The starting design is a helical minibinder of 80 residues, modelled against a metal-sulfur cluster assembly factor from a Gemmatimonadota bacterium. All structures and binding outcomes here come from computation, and none from measurement.

The target sequence, possibly a single domain of the protein: MLAVLDEVLDPELPISVVELGLVYGVDFRDGRATVDLTFTATACPCMDFIRQDVTDRIEREPWVRSVEINEVWDPPWTTARISEDGRRKLGRLGVGA

The starting binder: SPHEFYVLEFRGYVRRIIRELMSGKISRREAVDMLRRIGRSYVSQGLITPDDFLRIGSDAARELDPSLLRDVERIYRELQ

Computed backbone of the complex, before any changes:
């Protein structure tokens, strides 16, 4: 399941939701995928985009019957949660995090 | 820097909203409302400045849908 989520990119950045550190937990059981997802900022349209993109990607897997997204805010996300791979990709864009 | 990250991220969401409008997935009213809400959120959290909003929003509107320029300017005035 994490490999699937590693294909869900930020809308404009070549960095996945996994590399951004937005995935706090994943469970897959009996065709049901549950994702504990956080966000970089509290902005409803942004959260809706990410939630929809995650759902759309997981639903493409043939053995998935349902997807549940749980919003989690504890611990709060900071740029410190960006993975080493994510930081390298940001560095290639000239962005320090 | 964290600021550089949020500026880049914000630019991405602004452009996503405008592309959703261009494809017909959302109405103009919905797009303007979304731009206002993300602008308020990012500015109130200290992630970008109101001037960042104006620059990013105006650049995206000029490129993708110039009819949004007045809405971007109006939101900017609300953020100050």
């Amino acid at each position: 399941m994490l490999a699937v989520l590693d294909e869900v990119l930020d809308p404009e950045l070549p960095i996945s939701v996994v590399e951004l550190g937005l995935v706090y937990g994943v469970d897959f059981r009996d065709g049901r995928a549950t994702v504990d997802l956080t966000f970089t900022a509290t902005a409803c349209p942004c959260m809706d985009f990410i939630r929809q993109d995650v759902t759309d990607r997981i639903e493409r897997e043939p053995w998935v019957r349902s997807v549940e997204i749980n919003e989690v805010w504890d611990p709060p996300w900071t740029t410190a949660r960006i993975s080493e791979d994510g930081r390298r990709k940001l560095g290639r864009l000239g962005v320090g995090a | 820097s964290p600021h550089e990250f949020y500026v880049l991220e914000f630019r991405g969401y602004v452009r996503r909203i405008i592309r959703e409008l261009m494809s017909g997935k959302i109405s103009r009213r919905e797009a303007v409302d979304m731009l206002r809400r993300i602008g308020r959120s990012y500015v109130s959290q200290g992630l970008i400045t109101p001037d960042d909003f104006l620059r990013i929003g105006s650049d995206a509107a000029r490129e993708l849908d110039p009819s949004l320029l007045r809405d971007v300017e109006r939101i900017y005035r609300e953020l100050q």

The binder uses its amino terminus and first two helices. On helix 1, Phe5 lies among target residues including Leu20, Trp77 and Ile82, Glu9 sits near target Asp10, and Tyr13 rests against target Pro11, Cys46 and Phe49. Helix 2 covers the target from Ala41 to Cys46, with binder Gln45 hydrogen bonding to Thr42. Each mutant is made from the best design so far, called the current lead, and compared with it.

## Mutant 1: Glu20Gln

With Glu20Gln on the binder, predicted affinity roughly matches that of the current lead, still the starting design. Both side chains lie against target Phe49 from helix 1. They are similar in shape, and the charge appears to matter little here. Glu20 stays.

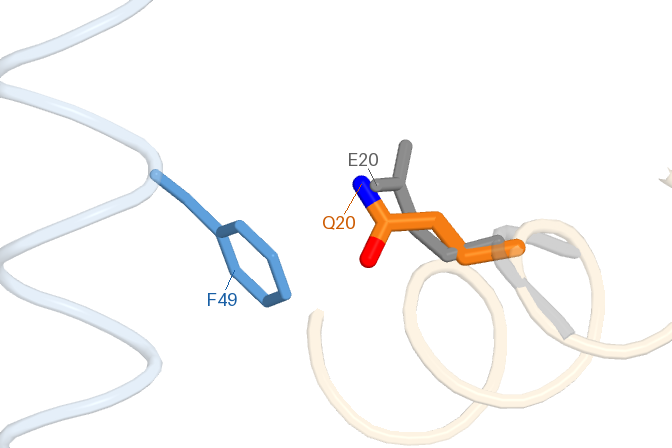
Glu20Gln beside target Phe49, with the old side chain in gray, the new one in orange and target residues in blue. Throughout, dashed lines are the polar contacts of just the one model drawn; some don't hold up in repeat predictions, and the text doesn't count them.

## Mutant 2: Glu9Asp

After Glu9Asp, the binder is predicted to hold the target much more tightly than the current lead does. Either acid touches and hydrogen bonds to target Thr40, and either sits near the like charge of target Asp10. The contacts therefore do not explain the gain, though a side chain one methylene shorter may fit this space more easily. This mutant becomes the lead.

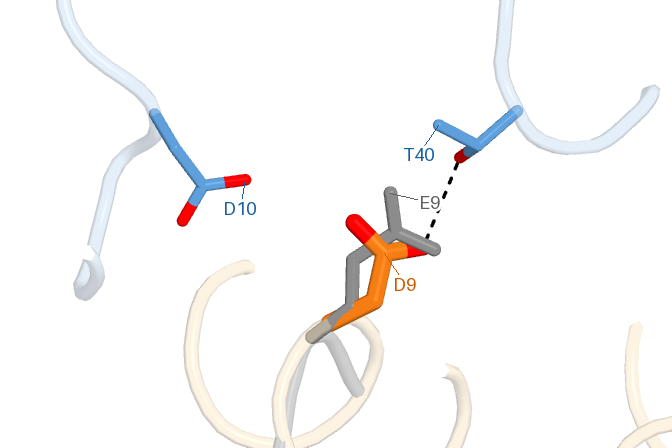
Glu9Asp with target Asp10 and Thr40.

## Mutant 3: Arg37Glu

The Arg37Glu form of the binder is expected to grip the target more tightly. This helix 2 position leans on target Pro45 before and after. The charge reverses without a new salt bridge, so the contacts leave the improvement unexplained. Glu37 is carried forward alongside Asp9.

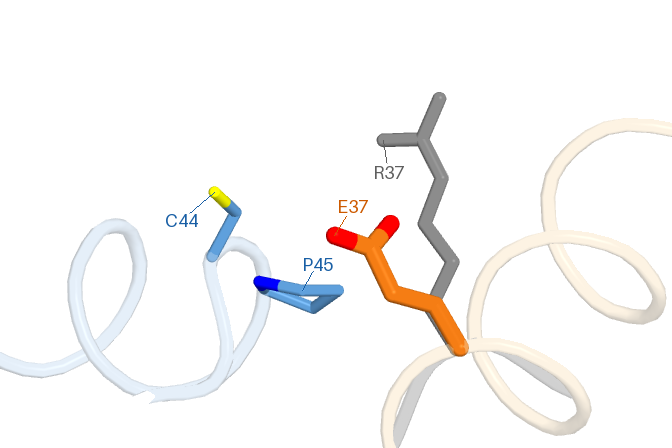
Arg37Glu near target Cys44 and Pro45.

## Mutant 4: Asp9Pro, Glu20Gln, Ala60Val and Arg74Glu

Asp9Pro, Glu20Gln, Ala60Val and Arg74Glu, placed together in the current lead, shift predicted binding sharply for the worse. Pro9 touches target Asp10 and Leu13 but gives up the hydrogen bond to Thr40. Binder Gln20 still meets target Phe49, and binder positions 60 and 74 make no lasting target contact. Proline lacks the backbone NH that a helix needs, which makes it a plausible cause, but its effect is not isolated. All four are dropped.

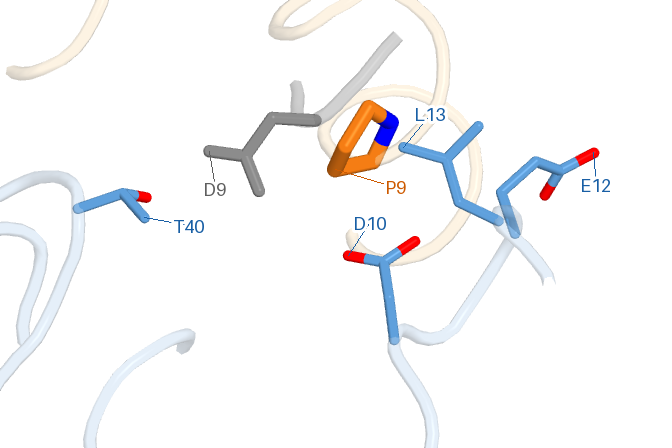
Asp9Pro with target Asp10, Glu12, Leu13 and Thr40.

## Mutant 5: Tyr13Glu

Carrying Tyr13Glu, the binder falls far short of the current lead in predicted binding. The tyrosine on helix 1 spans target Pro11, Cys46, Phe49 and Ile50, whereas glutamate reaches only Cys46. The likely cost is lost packing, together with a charge placed on a nonpolar surface. Tyr13 stays.

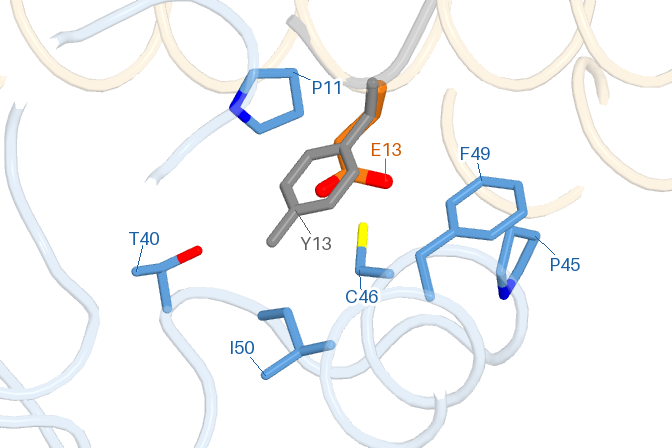
Tyr13Glu among target Pro11, Cys46, Phe49 and Ile50.

## Mutant 6: Phe10Ala

For the Phe10Ala mutant, computed binding is on par with that of the current lead. Neither side chain at this helix 1 position touches the target consistently. Some other contacts shift, and binder Tyr6 loses its hydrogen bond to the backbone of target Thr40, with little net effect. The lead is unchanged.

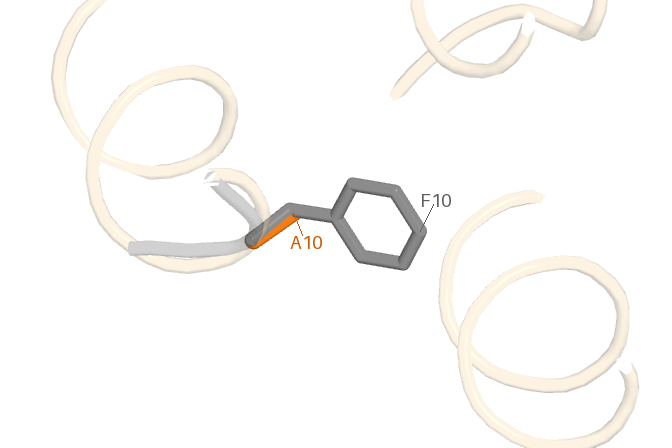
Phe10Ala, with no target residue near enough to draw.

## Mutant 7: Tyr13Phe

With Tyr13Phe, predicted affinity is about level with that of the current lead. Phenylalanine keeps the contacts with target Pro11, Cys46, Phe49 and Ile50. Read alongside the glutamate mutant, this suggests that the ring does the work and the hydroxyl is dispensable. The lead retains tyrosine.

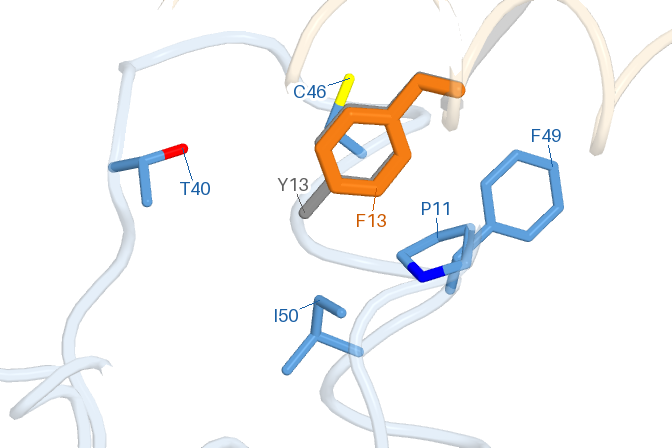
Tyr13Phe against target Pro11, Cys46, Phe49 and Ile50.

## Mutant 8: Met34Glu

After Met34Glu, the modelled binder holds the target more loosely than the current lead does. Both residues touch target Pro45 from helix 2, so no lost contact accounts for it. Nonpolar methionine probably suits the proline ring better from this position, even though glutamate serves well at binder position 37. Met34 is kept.

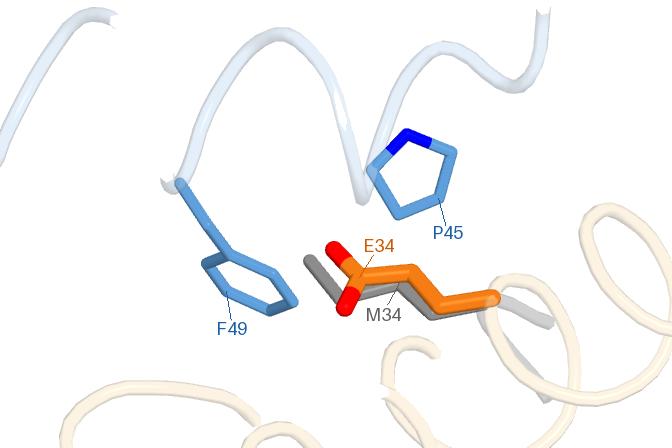
Met34Glu near target Pro45 and Phe49.

## Mutant 9: Ile38Tyr

The Ile38Tyr form is predicted to grip the target far less tightly. Isoleucine on helix 2 nestles against target Ala43, Pro45 and Cys46. Tyrosine keeps only Cys46, adding a hydrogen bond to its backbone, while binder Met34 and Ser41 lose their hold on target Pro45 and Ala43, respectively. The ring seems too bulky to let the helix settle. Ile38 stays.

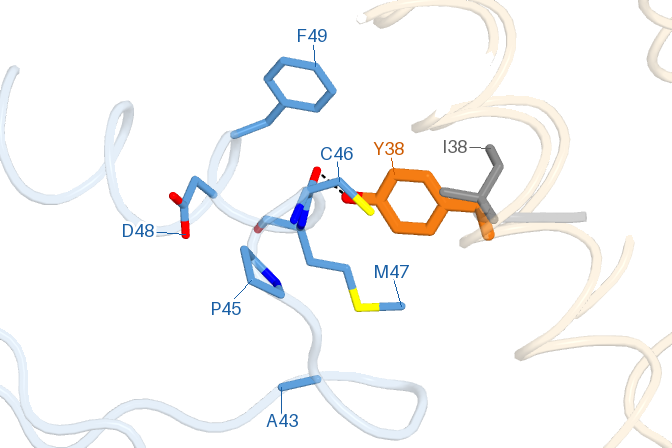
Ile38Tyr with target Ala43, Pro45 and Cys46.

## Mutant 10: Asp9Tyr

Asp9Tyr, placed in the current lead, weakens predicted binding greatly. Tyrosine presses against target Asp10 and Thr40 without the hydrogen bond to Thr40, and binder Glu4 loses its bond to the backbone of target Gly96. Removing the like charge is evidently not enough. Together with the advantage of aspartate over glutamate, this points to limited room. Asp9 remains.

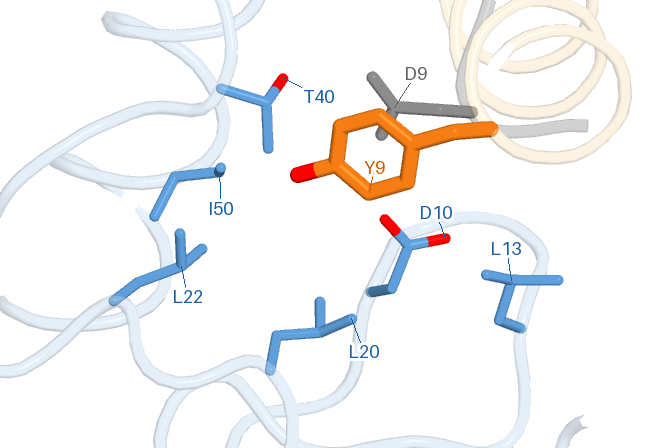
Asp9Tyr with target Asp10, Leu13 and Thr40.

## Mutant 11: Ser1Met

The binder carrying Ser1Met underperforms the current lead in computed binding. Serine, at the amino terminus, makes a backbone-to-backbone hydrogen bond with target Gly96. Methionine instead rests on target Val95 and Gly96, and that packing apparently does not repay the lost bond. Ser1 is retained.

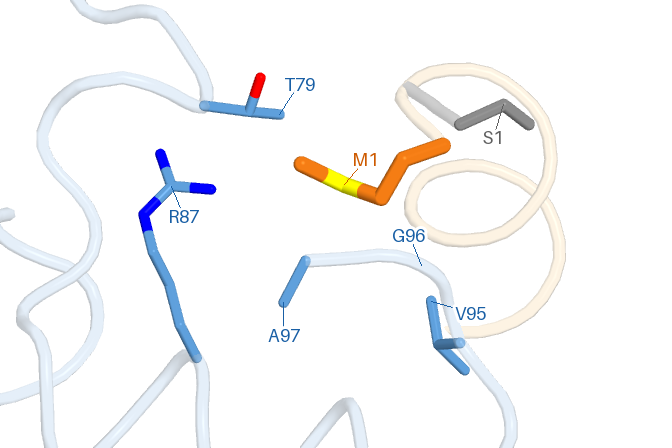
Ser1Met beside target Val95, Gly96 and Ala97.

## Mutant 12: Glu4Gln

The Glu4Gln mutant has predicted binding comparable to that of the current lead. Glutamate, in the binder's opening loop, hydrogen bonds to the backbone of target Gly96, while glutamine only grazes Gly94, Val95 and Gly96. The bond from binder Tyr6 to target Thr40 also disappears, so neither bond looks essential. The lead stands.

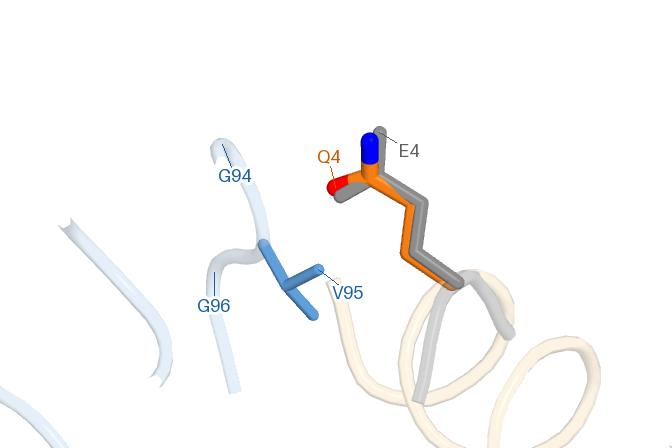
Glu4Gln alongside target Gly94, Val95 and Gly96.

## Mutant 13: Glu4His

With Glu4His, expected affinity is about the same as that of the current lead. Histidine trades the bond to target Gly96 for packing on Val95, and binder Pro2 and Arg11 pick up contacts with target Ala97 and Glu12, respectively. This loop position seems to tolerate varied polar side chains. Histidine is not adopted.

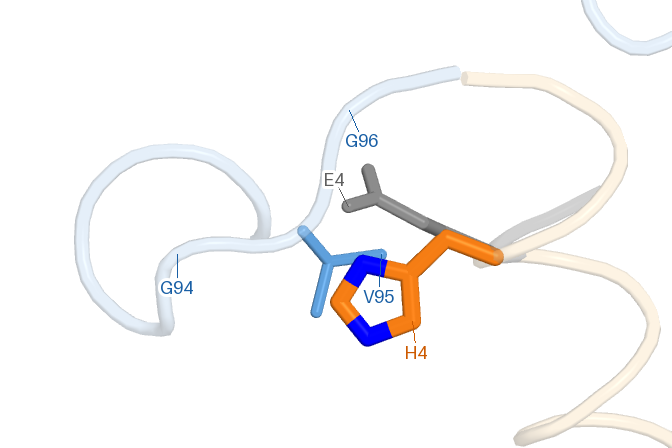
Glu4His alongside target Gly94, Val95 and Gly96.

## Mutant 14: Tyr42Ile

After Tyr42Ile, the binder is expected to hold the target more loosely than the current lead does. Tyrosine on helix 2 lies on target Ala41, whereas isoleucine meets Thr42. Helix 1 contacts change too: binder Tyr6 leaves target Thr40, and binder Tyr13 leaves target Phe49. The ring may help seat both helices. Tyr42 stays.

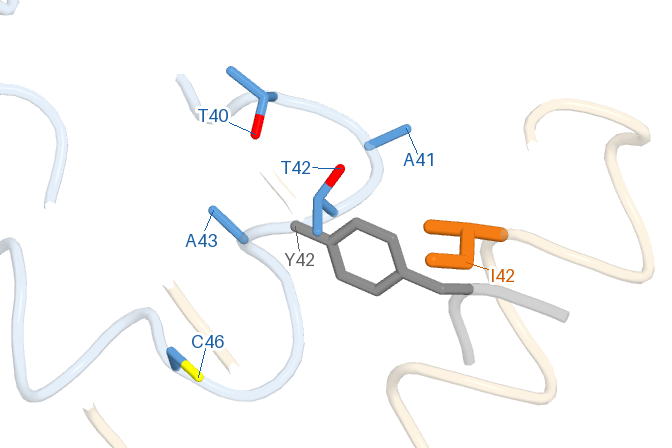
Tyr42Ile by target Thr40, Ala41, Thr42 and Ala43.

## Mutant 15: Phe5Val

The Phe5Val form grips the target less tightly in the prediction. Phenylalanine reaches from helix 1 to target Leu20, Thr40, Trp77, Thr79 and Ile82, and valine retains only Thr79. Valine is also hydrophobic, but is probably too short to fill this largely nonpolar site. Phe5 is kept.

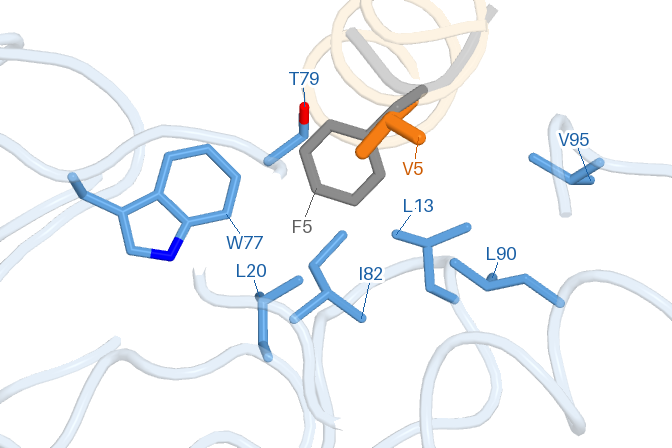
Phe5Val among target Leu20, Trp77, Thr79 and Ile82.

## Mutant 16: Tyr42Met

Tyr42Met, introduced into the current lead, causes a large drop in predicted binding. Methionine only brushes target Ala41, where tyrosine sits firmly. Since branched isoleucine and flexible methionine both fall short, the flat ring of tyrosine, perhaps with its hydroxyl, seems to offer more than hydrophobicity alone. The lead keeps Tyr42.

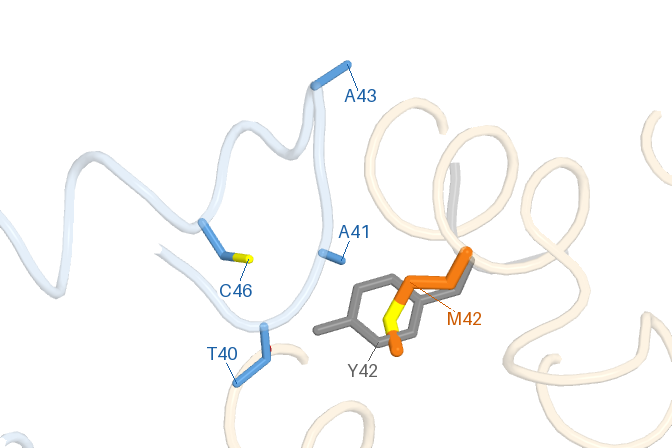
Tyr42Met near target Thr40, Ala41 and Ala43.

## Mutant 17: Ile17Trp

With Ile17Trp, the binder badly underperforms the current lead in modelled binding. Isoleucine on helix 1 touches target Phe49, and tryptophan extends to Pro45 and Cys46 as well. Meanwhile, binder Ser41 loses target Ala43. The large indole probably crowds a region that helix 2 already covers, so extra contact need not mean better fit. Ile17 stays.

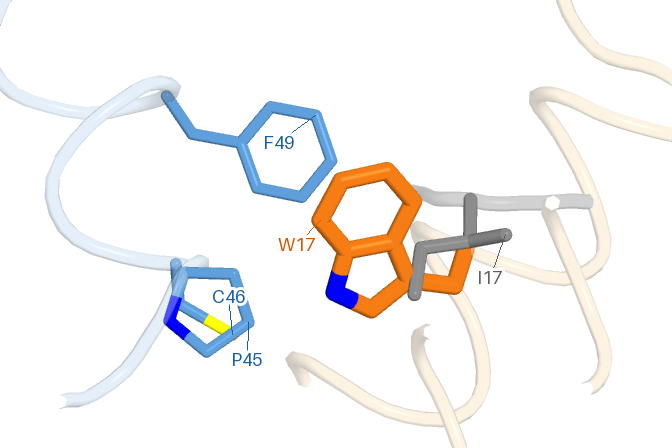
Ile17Trp against target Pro45, Cys46 and Phe49.

## Mutant 18: Glu4Ser, Tyr6Leu, Asp9Ser and Ser41Gly

For the mutant combining Glu4Ser, Tyr6Leu, Asp9Ser and Ser41Gly, predicted binding is stronger than that of the current lead. Ser9 hydrogen bonds to target Asp10 in place of Thr40, turning a like-charge neighbor into a partner. Binder Ser4, Leu6 and Gly41 touch the target only lightly, giving up bonds to the backbone of target Gly96, Thr40 and Thr42, respectively.

Binder Phe5 also moves off target Trp77, Thr79 and Ile82 and gains a backbone hydrogen bond with Gly96. Relief of repulsion at Asp10 is a reasonable explanation for the gain, but no single replacement can be credited. All four enter the lead.

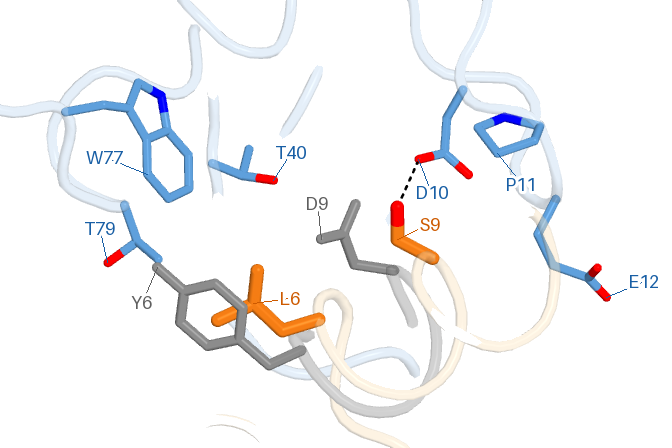
Asp9Ser and Tyr6Leu with target Asp10, Pro11, Thr40 and Trp77.

## Mutant 19: Gly12Ala, Glu20Ser, Glu37Ser and Gln45Leu

With Gly12Ala, Glu20Ser, Glu37Ser and Gln45Leu, predicted affinity falls far below that of the current lead. The mutant cannot be placed reliably on the target, so its contacts are unknown. In the lead, Gly12 skims target Pro11 and Glu12, Glu20 meets target Phe49, Glu37 meets target Pro45, and Gln45 hydrogen bonds to target Thr42. A leucine side chain cannot make such bonds, but any of the four changes could contribute. None is kept.

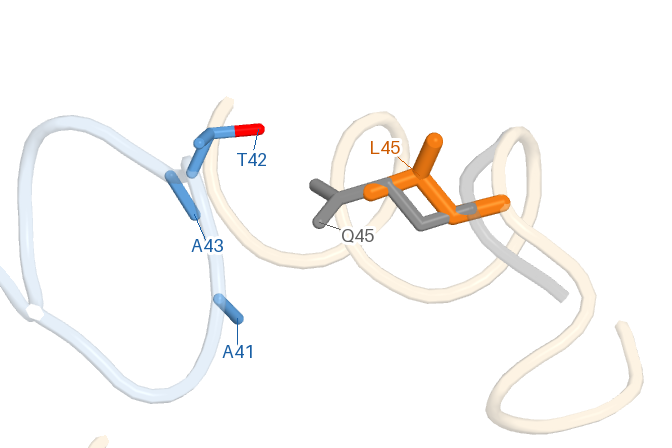
Gln45Leu near target Ala41, Thr42 and Ala43, with the mutant laid onto the earlier design's pose.

## The resulting design

The best design overall is mutant 18, which differs from the start by Glu4Ser, Tyr6Leu, Glu9Ser, Arg37Glu and Ser41Gly. It is predicted to bind far better than the starting design, and its interface is modelled with confidence.

Its sequence: SPHSFLVLSFRGYVRRIIRELMSGKISRREAVDMLREIGRGYVSQGLITPDDFLRIGSDAARELDPSLLRDVERIYRELQ

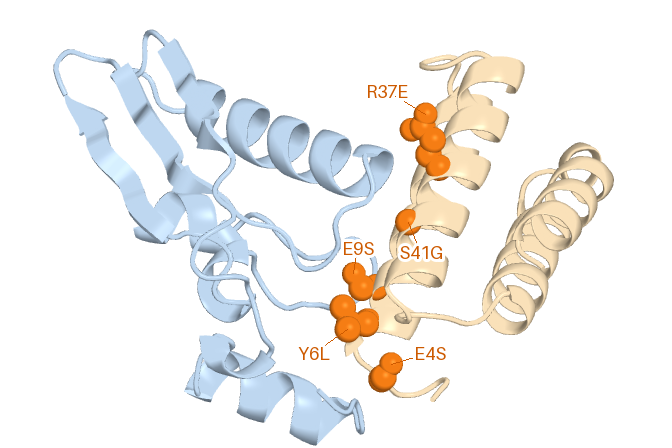
The whole final complex, with the target in pale blue, the binder in pale orange and side chains that differ from the start as orange spheres.

## What the target wants

On helix 1, the predictions favor an aromatic ring at binder position 13, tyrosine or phenylalanine, over target Pro11, Cys46, Phe49 and Ile50. They prefer phenylalanine to valine at position 5, which ends up against target Leu13, Leu20 and Thr40. Position 9, beside target Asp10, does best with a short polar side chain: aspartate beats glutamate, and serine appears in the best combination.

On helix 2, they favor Met34 and Ile38 against target Pro45, glutamate over arginine at position 37, and Tyr42 on target Ala41 and Ala43. Binder Gln45 hydrogen bonds to target Thr42, and binder Arg11 and Arg16 form salt bridges with target Glu12 and Asp53, though none of these is tested alone. Binder positions 4, 10 and 20 tolerate the single replacements tried.

The predictions argue against bulky rings at binder positions 9, 17 and 38, glutamate at 13 or 34, methionine at 1, and aliphatic substitutes for Tyr42. Proline within helix 1 is also suspect, although it is seen only in combination.